Side-chain choices in a minibinder against GhoS

The target is the endoribonuclease GhoS, the antitoxin of a bacterial toxin–antitoxin pair. The site is a helical face of GhoS, together with nearby loops and part of a strand.

Target sequence: MSQSATTCFVVTFRYQEEGLADLAKLTGQLTLQGFVTSVADENGVPHELGSNSFALITPLDQEDVRQLAQKLGQVALGKAPEADIVTYEDYVKRLHTDT

The starting binder is a helical protein of 94 residues: SRESAERFVRRLMRELLDLFRRKRDPDEFIRSLEERLKKRARSEVYEFFIALARSLIEYRKKHPDLSPEELTEAFIRDHRFLFRRLIRYLARNQ

The two are predicted to dock like this:
């Protein structure tokens, strides 16, 4: 049986210069490190995350994921963006309450 | 129109991937892409495709064992949402 505990975290970035080129740079940096732009539901159907949101399935804890995301964001954007980290489960809860 | 924007994006994407396969040297790849974009794309579209091209170079470095076809398929899968965003952007600004 699998003995490694992993968590799916969703990172959402906030930064001042939100253009398509910046989003492309951010996407490139995060996906190179294993982040994804969609998450499959229980039926295997992929659902795209919101703009500036990326998911990572990882044994790292939340603070390690935050540090990683901010480092990658800084490389992509030239300055460290704000990064909000939640579990995928909490991300989905937020979507339902923010209707 | 959205159909016109989609055709434009598809054409530029095909040209990007064709250059990537033909120009194995990253500097030649980028220069060739810049030349093709220079008179065809507004600044934001230009920078968008340059960012994609640089990411594609890094994908190749990270995955040296993938064929060009496998590499571009993985790249497109990770970036599909961006192309839809670009198409919408272009359709609104026509």
């Amino acid at each position: 049986m699998s003995q490694s505990a992993t968590t799916c975290f969703v990172v959402t970035f906030r930064y001042q210069e939100e253009g398509l080129a910046d989003l492309a740079k951010l996407t490139g940096q995060l996906t190179l490190q294993g982040f994804v732009t969609s998450v499959a539901d229980e039926n295997g159907v992929p659902h795209e995350l919101g703009s500036n949101s990326f998911a990572l399935i990882t044994p790292l804890d939340q603070e390690d994921v935050r540090q990683l995301a901010q480092k990658l964001g800084q490389v992509a954007l030239g300055k460290a963006p704000e990064a909000d980290i939640v579990t995928y489960e909490d991300y989905v809860k937020r979507l339902h309450t923010d209707t | 129109s959205r159909e016109s924007a989609e055709r434009f994006v598809r054409r530029l994407m095909r040209e990007l991937l064709d250059l990537f396969r033909r120009k194995r040297d990253p500097d030649e790849f980028i220069r060739s892409l810049e030349e093709r974009l220079k008179k065809r794309a507004r600044s934001e579209v230009y920078e968008f495709f340059i960012a994609l091209a640089r990411s594609l170079i890094e994908y190749r470095k990270k995955h040296p064992d993938l064929s060009p076809e496998e590499l571009t398929e993985a790249f497109i899968r990770d970036h599909r949402f961006l192309f839809r965003r670009l198409i919408r952007y272009l359709a609104r600004n026509q």

Binder helices 3 and 4 lie against the site. All structures and changes in binding described here are computed, not measured. Each round makes replacements in the reference, the best design so far.

Should I expect F81Y to boost binding? Binder Phe81, in helix 4, rests against target Leu23, Thr27 and Thr37. No, expect a decline. Tyr81 keeps those neighbors and hydrogen bonds to Thr27, but binder Ala51 leaves target Ala24 and binder Tyr59 loses its hydrogen bond to target Thr31. Accommodating the hydroxyl may shift the binder unfavorably.

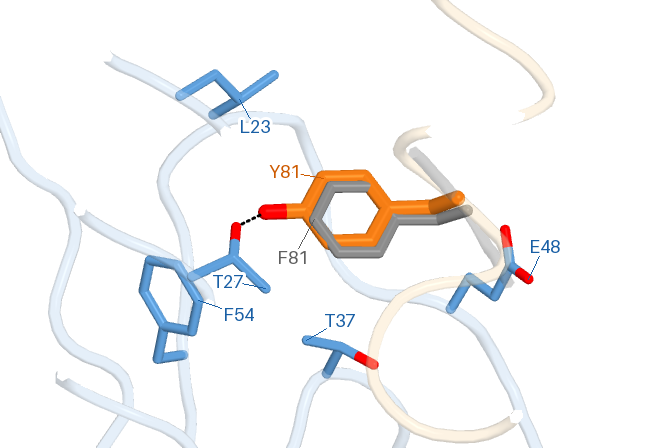
F81Y beside target Leu23, Thr27 and Thr37, with the old side chain gray, the new one orange and target residues blue. Here and below, any dashes link polar atoms that lie close in one sampled model; the description keeps to bonds found in a majority of the models.

Does R84E weaken the predicted interaction? Binder Arg84, in helix 4, forms a salt bridge with target Glu48. No, the interaction is essentially unaffected. Glu84 has no lasting target contact, so the bridge seems dispensable, perhaps because water competes for these charges. The reference stays.

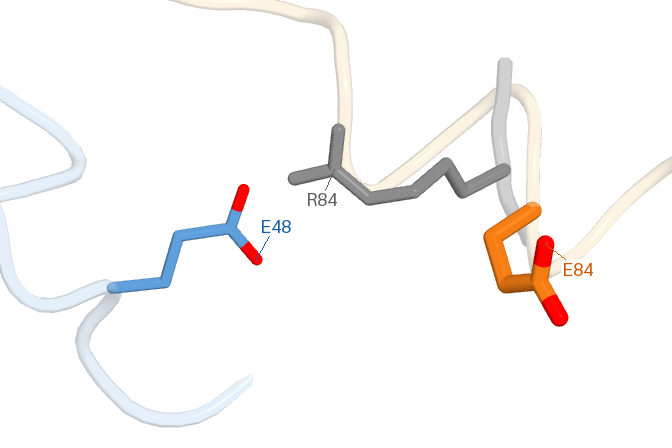
R84E beside target Glu48.

Does R85Q/L86N hurt modelled binding? In helix 4, binder Arg85 hydrogen bonds to target Ser51, and binder Leu86 lies against target Leu20. Yes, it hurts badly. The binder cannot be placed reliably on the target, so its contacts are unknown. Losing both a charge and a hydrophobic partner for Leu20 could be responsible.

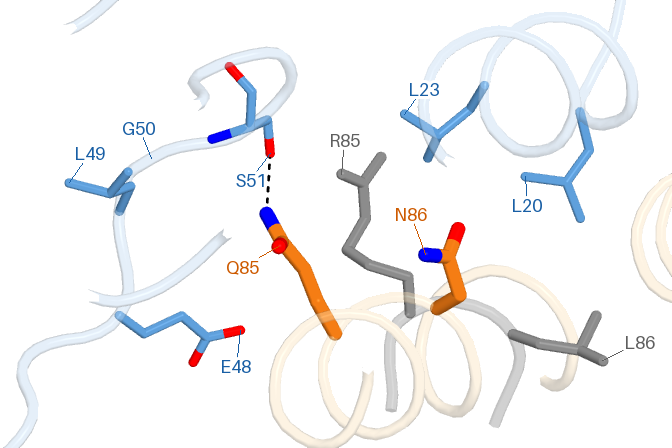
R85Q/L86N with target Leu20, Leu23 and Glu48 through Ser51.

Does predicted binding rise after R85Q alone, which replaces the binder arginine bonded to target Ser51? No, it falls, though less than with the pair. Gln85 loses that bond and only grazes target Leu20. Arginine's reach and charge probably suit this acidic edge, and the milder loss suggests that L86N added to the previous damage.

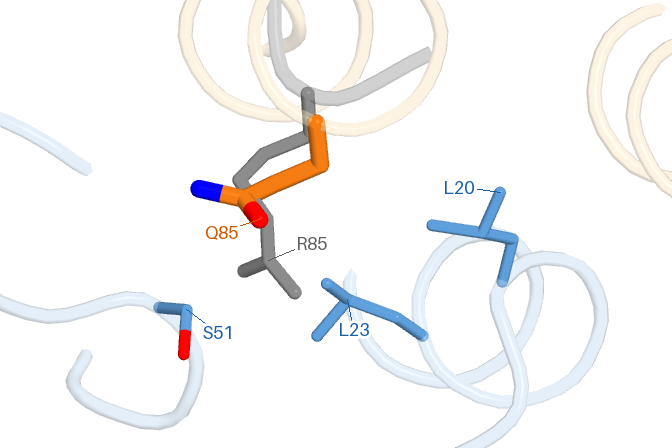
R85Q with target Leu20, Leu23 and Ser51.

Should F81L, replacing the binder ring that covers target Leu23, Thr27 and Thr37, go into affinity maturation? No; it is predicted to undermine binding. Leu81 merely brushes target Thr37, Glu48, Leu49 and Gly50, and the bond from binder Tyr59 to target Thr31 disappears. Leucine is hydrophobic but apparently cannot span the same surface.

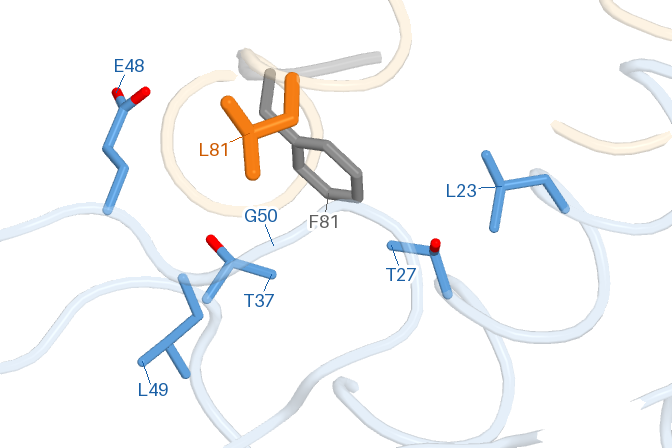
F81L with target Leu23, Thr27, Thr37 and Glu48 through Gly50.

Is E58N a predicted gain, a loss or neutral? Binder Glu58, in helix 3, leans on target Leu32. Neutral. The shorter Asn58 hardly reaches Leu32, suggesting that this contact contributes little. The replacement is not kept.

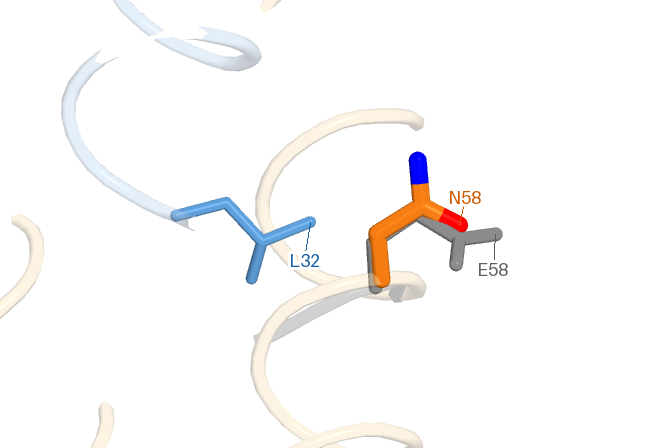
E58N beside target Leu32.

Should I expect L86V, at the binder leucine adjoining target Leu20, to boost binding? No, expect a steep decline. Val86 still meets Leu20, but binder Phe81 trades target Leu23 for Ser51, binder Arg85 moves onto Leu23, and binder Ala51 leaves target Ala24. Valine is shorter and less suited to a helix, which may disturb how helix 4 sits.

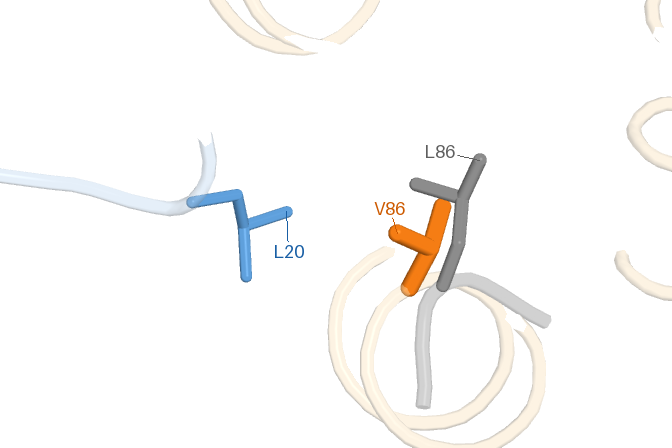
L86V beside target Leu20.

Does D78N weaken the modelled interaction? Binder Asp78, in helix 4, touches target Thr31 and makes a backbone hydrogen bond to target Thr37. No, the interaction tightens, and this becomes the reference. Asn78 keeps both contacts. Binder Lys62 gains a hydrogen bond to target Gln33, and binder Arg85 reaches target Glu17 in a salt bridge and lies along Leu20, although binder Tyr59 loses its bond to Thr31. A neutral amide may be easier than a carboxylate to bury here.

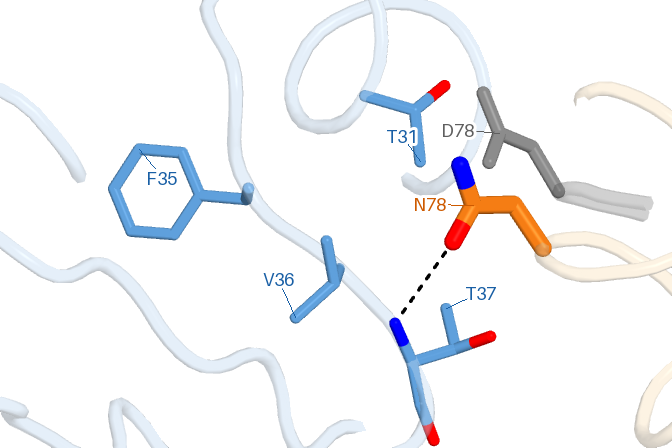
D78N with target Thr31, Phe35, Val36 and Thr37.

Does K62E/N78V hurt predicted binding? Binder Lys62, in helix 3, lies against target Leu32 and hydrogen bonds to its backbone and to Gln33, while binder Asn78 meets target Thr31 and Thr37. Yes, it hurts severely. Val78 retains its contacts, but Glu62 only skims Leu32, and binder Arg85 leaves target Glu17 and Leu20. Glutamate cannot donate lysine's hydrogen bonds, a plausible cause, though neither replacement is tested alone.

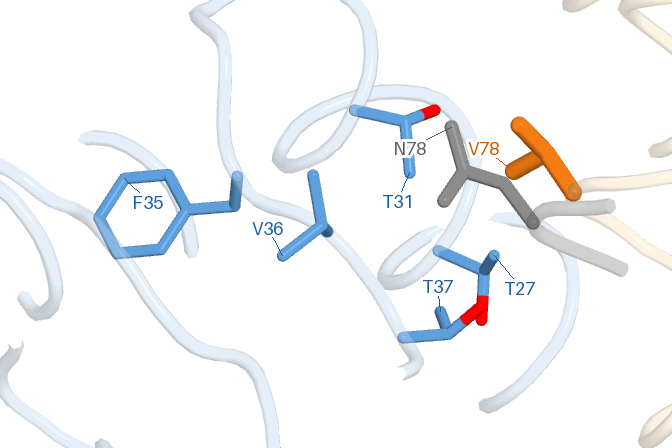
N78V with target Thr27, Thr31, Phe35, Val36 and Thr37.

Does computed binding rise after F81N, which removes the binder ring from target Leu23, Thr27 and Thr37? No, it falls. Asn81 instead contacts target Glu48 and hydrogen bonds to the backbone of Leu49. That bond apparently does not repay the lost hydrophobic cover.

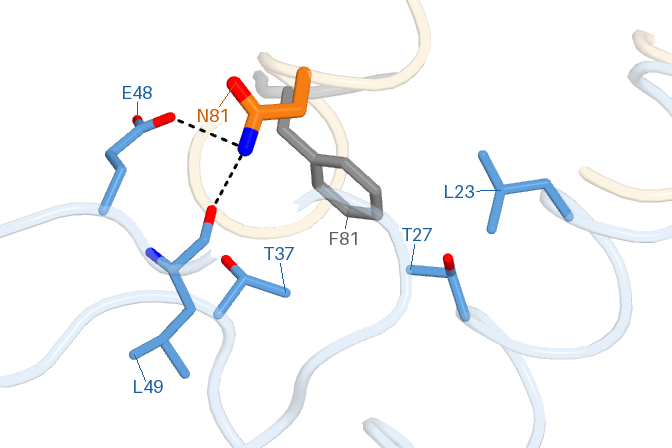
F81N with target Leu23, Thr27, Thr37, Glu48 and Leu49.

Should F81Y go into affinity maturation now that the reference carries Asn78? Binder Phe81 still sits on target Leu23, Thr27 and Thr37. No; it is again predicted to undermine binding. Tyr81 keeps Leu23 but turns to hydrogen bond with target Ser51. Binder Arg85 loses its own bond to Ser51, binder Asn78 its bond to Thr37, and binder Ala51 its contact with Ala24. The hydroxyl again seems to find a partner at the expense of other contacts.

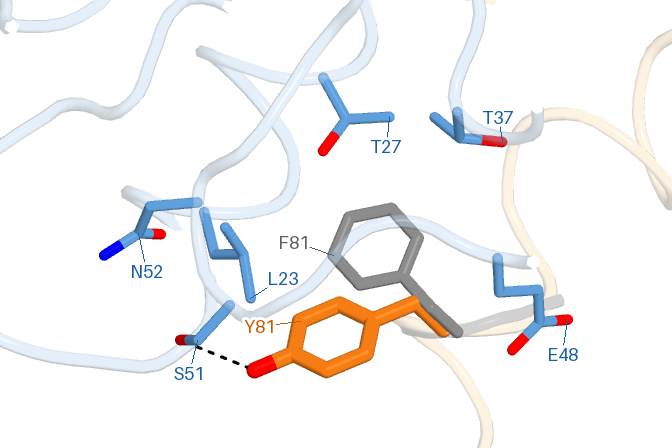
F81Y with target Leu23, Thr27, Thr37, Glu48, Ser51 and Asn52.

Is S55N a predicted gain, a loss or neutral? Binder Ser55, in helix 3, scarcely reaches target Ala24 and Gly28. A gain, and the new reference. Asn55 hydrogen bonds to the backbone of Ala24 and settles against Gly28. Binder Tyr59 regains its bond to target Thr31, while binder Ala51 and Lys62 let go of target Ala24 and Gln33, respectively. These small target residues leave backbone accessible, which probably suits the longer amide.

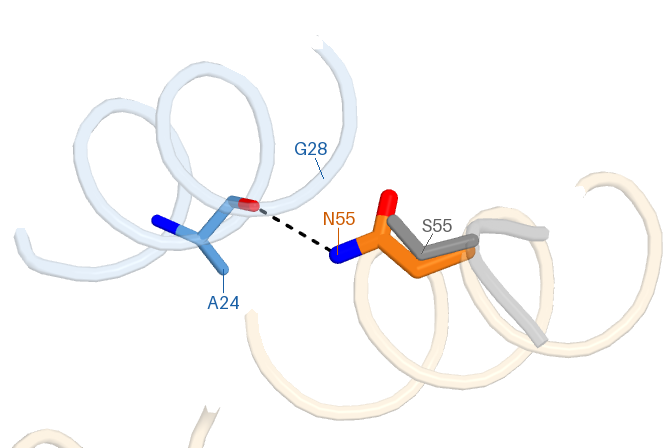
S55N with target Ala24 and Gly28.

Should I expect E35R to boost binding, given that binder Glu35, in helix 2, has no persistent target contact? No, expect no change. Arg35 makes none either, and seems too distant for its charge to matter. The reference stays.

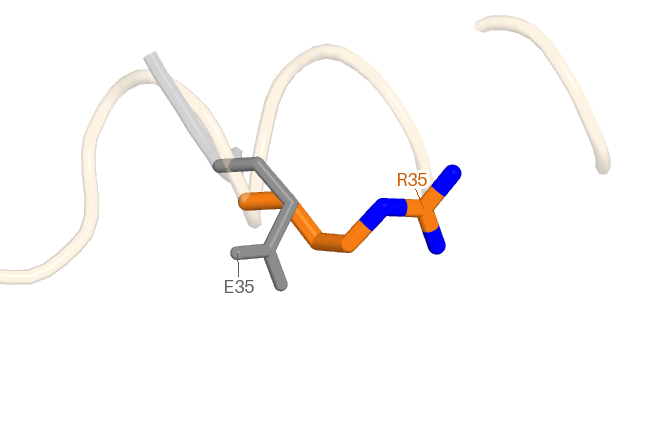
E35R, with no target residue close enough to be drawn.

Does F81N/L82P weaken the predicted interaction? In helix 4, binder Phe81 covers target Leu23, Thr27 and Thr37, and binder Leu82 covers target Leu23, Ala24 and Thr27. No, the interaction tightens, and both replacements enter the reference. Asn81 rests on target Ser51, and Pro82 keeps leucine's partners. Binder Glu44 exchanges its contact with target Gly19 and its hydrogen bond to Leu20's backbone for packing against Leu20, and binder Tyr59 loses its bond to Thr31.

The contacts do not readily explain this gain, particularly as F81N alone was unfavorable in an earlier reference. Proline may reshape the helix so that a smaller neighbor fits, but L82P is never tested alone, so the credit belongs to the pair.

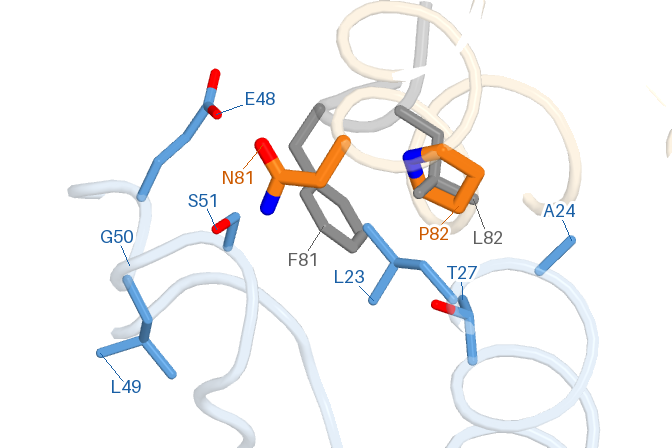
F81N/L82P with target Leu23, Ala24, Thr27 and Glu48 through Ser51.

Does F48T hurt modelled binding? Binder Phe48, in helix 3, lies over target Leu20 and Ala24. No, binding is essentially unchanged. Thr48 contacts target Ala21 and hydrogen bonds to its backbone, binder Leu52 takes up Ala24, and binder Glu44 bonds again to Leu20's backbone. These contacts may offset the missing ring. The reference keeps Phe48.

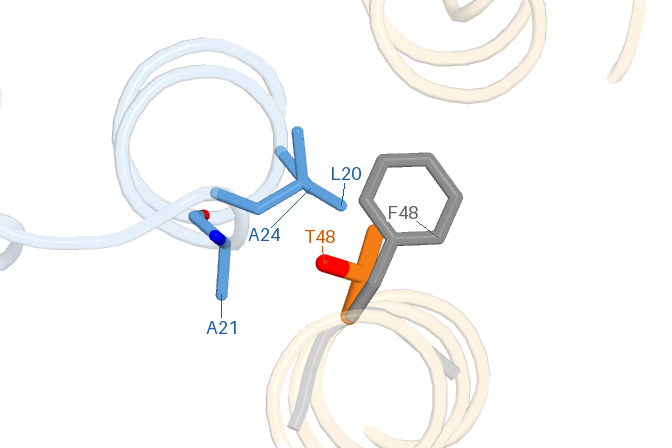
F48T with target Leu20, Ala21 and Ala24.

Does predicted binding rise after E58R, at the binder glutamate that touches target Leu32? No, it stays flat. Arg58 also touches Leu32, and binder Tyr59 gains contact with Leu32 and a hydrogen bond to target Thr31. As with asparagine, charge here seems unimportant, and Glu58 stays.

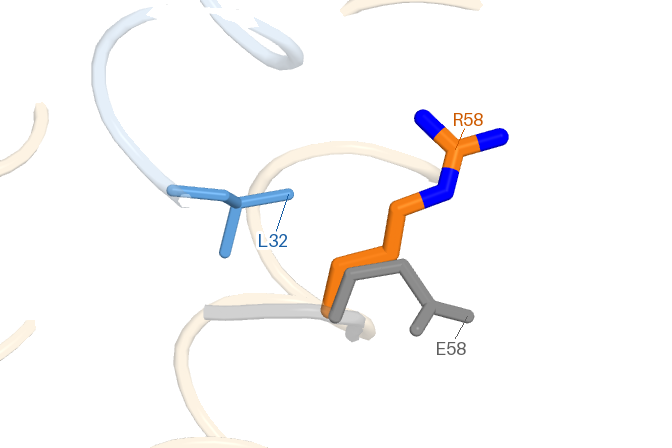
E58R beside target Leu32.

Should R80K go into affinity maturation? In the reference, binder Arg80 of helix 4 forms a salt bridge with target Glu48. It is optional; predicted binding seems unaffected. Lys80 preserves the bridge, so either positive side chain appears to serve. The replacement is not carried forward.

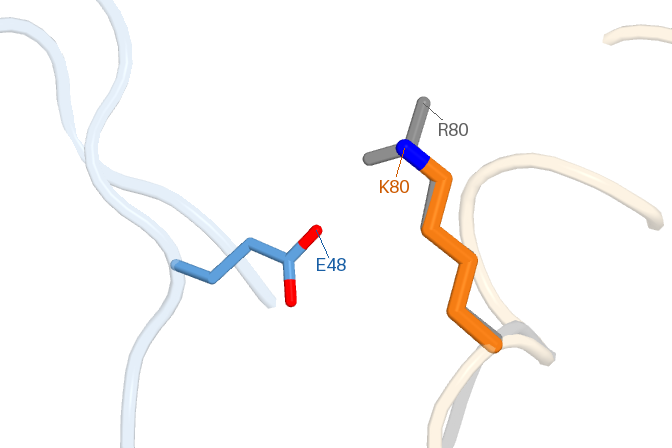
R80K beside target Glu48.

The best design overall carries S55N/D78N/F81N/L82P. It is predicted to bind far better than the start, with a confidently modelled interface.

Final sequence: SRESAERFVRRLMRELLDLFRRKRDPDEFIRSLEERLKKRARSEVYEFFIALARNLIEYRKKHPDLSPEELTEAFIRNHRNPFRRLIRYLARNQ

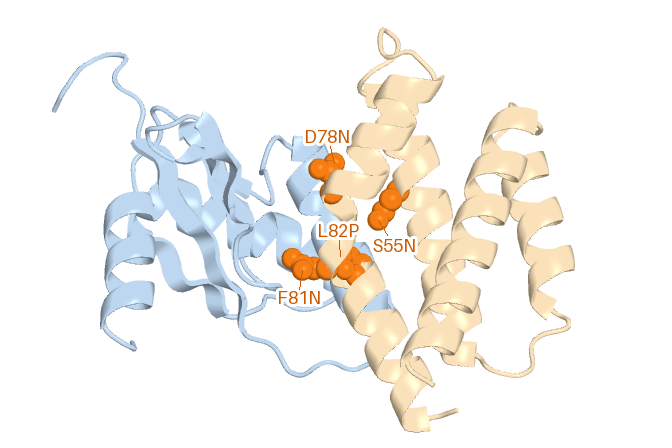
The whole final complex, with the target pale blue, the binder pale orange and side chains that differ from the start as orange spheres.

The predictions favor a binder that covers the target's exposed leucines and offers hydrogen bonds to nearby backbone. Around target Leu20, they favor leucine at binder position 86, flanked by Phe48 and Tyr89, and a long, positive Arg85 that also reaches target Glu17. Along the target helix, they favor neutral amides: binder Asn55 at Ala24 and Gly28, and binder Asn78 at Thr31. Binder Lys62 supplies a donor for target Leu32's backbone, though its individual worth is untested. Target Leu23 and Thr27 appear to need nonpolar cover, from binder Phe81 with Leu82 or, better, from Pro82 with Asn81 alongside.

The predictions disfavor shortening Leu86, exchanging Arg85 for glutamine, combining Glu62 with Val78, and changing Phe81 alone to tyrosine, leucine or asparagine. Binder positions 35, 48, 58, 80 and 84 tolerate the replacements tried. An added hydrogen bond is no guarantee of better predicted binding, so each should be weighed against the contacts it displaces.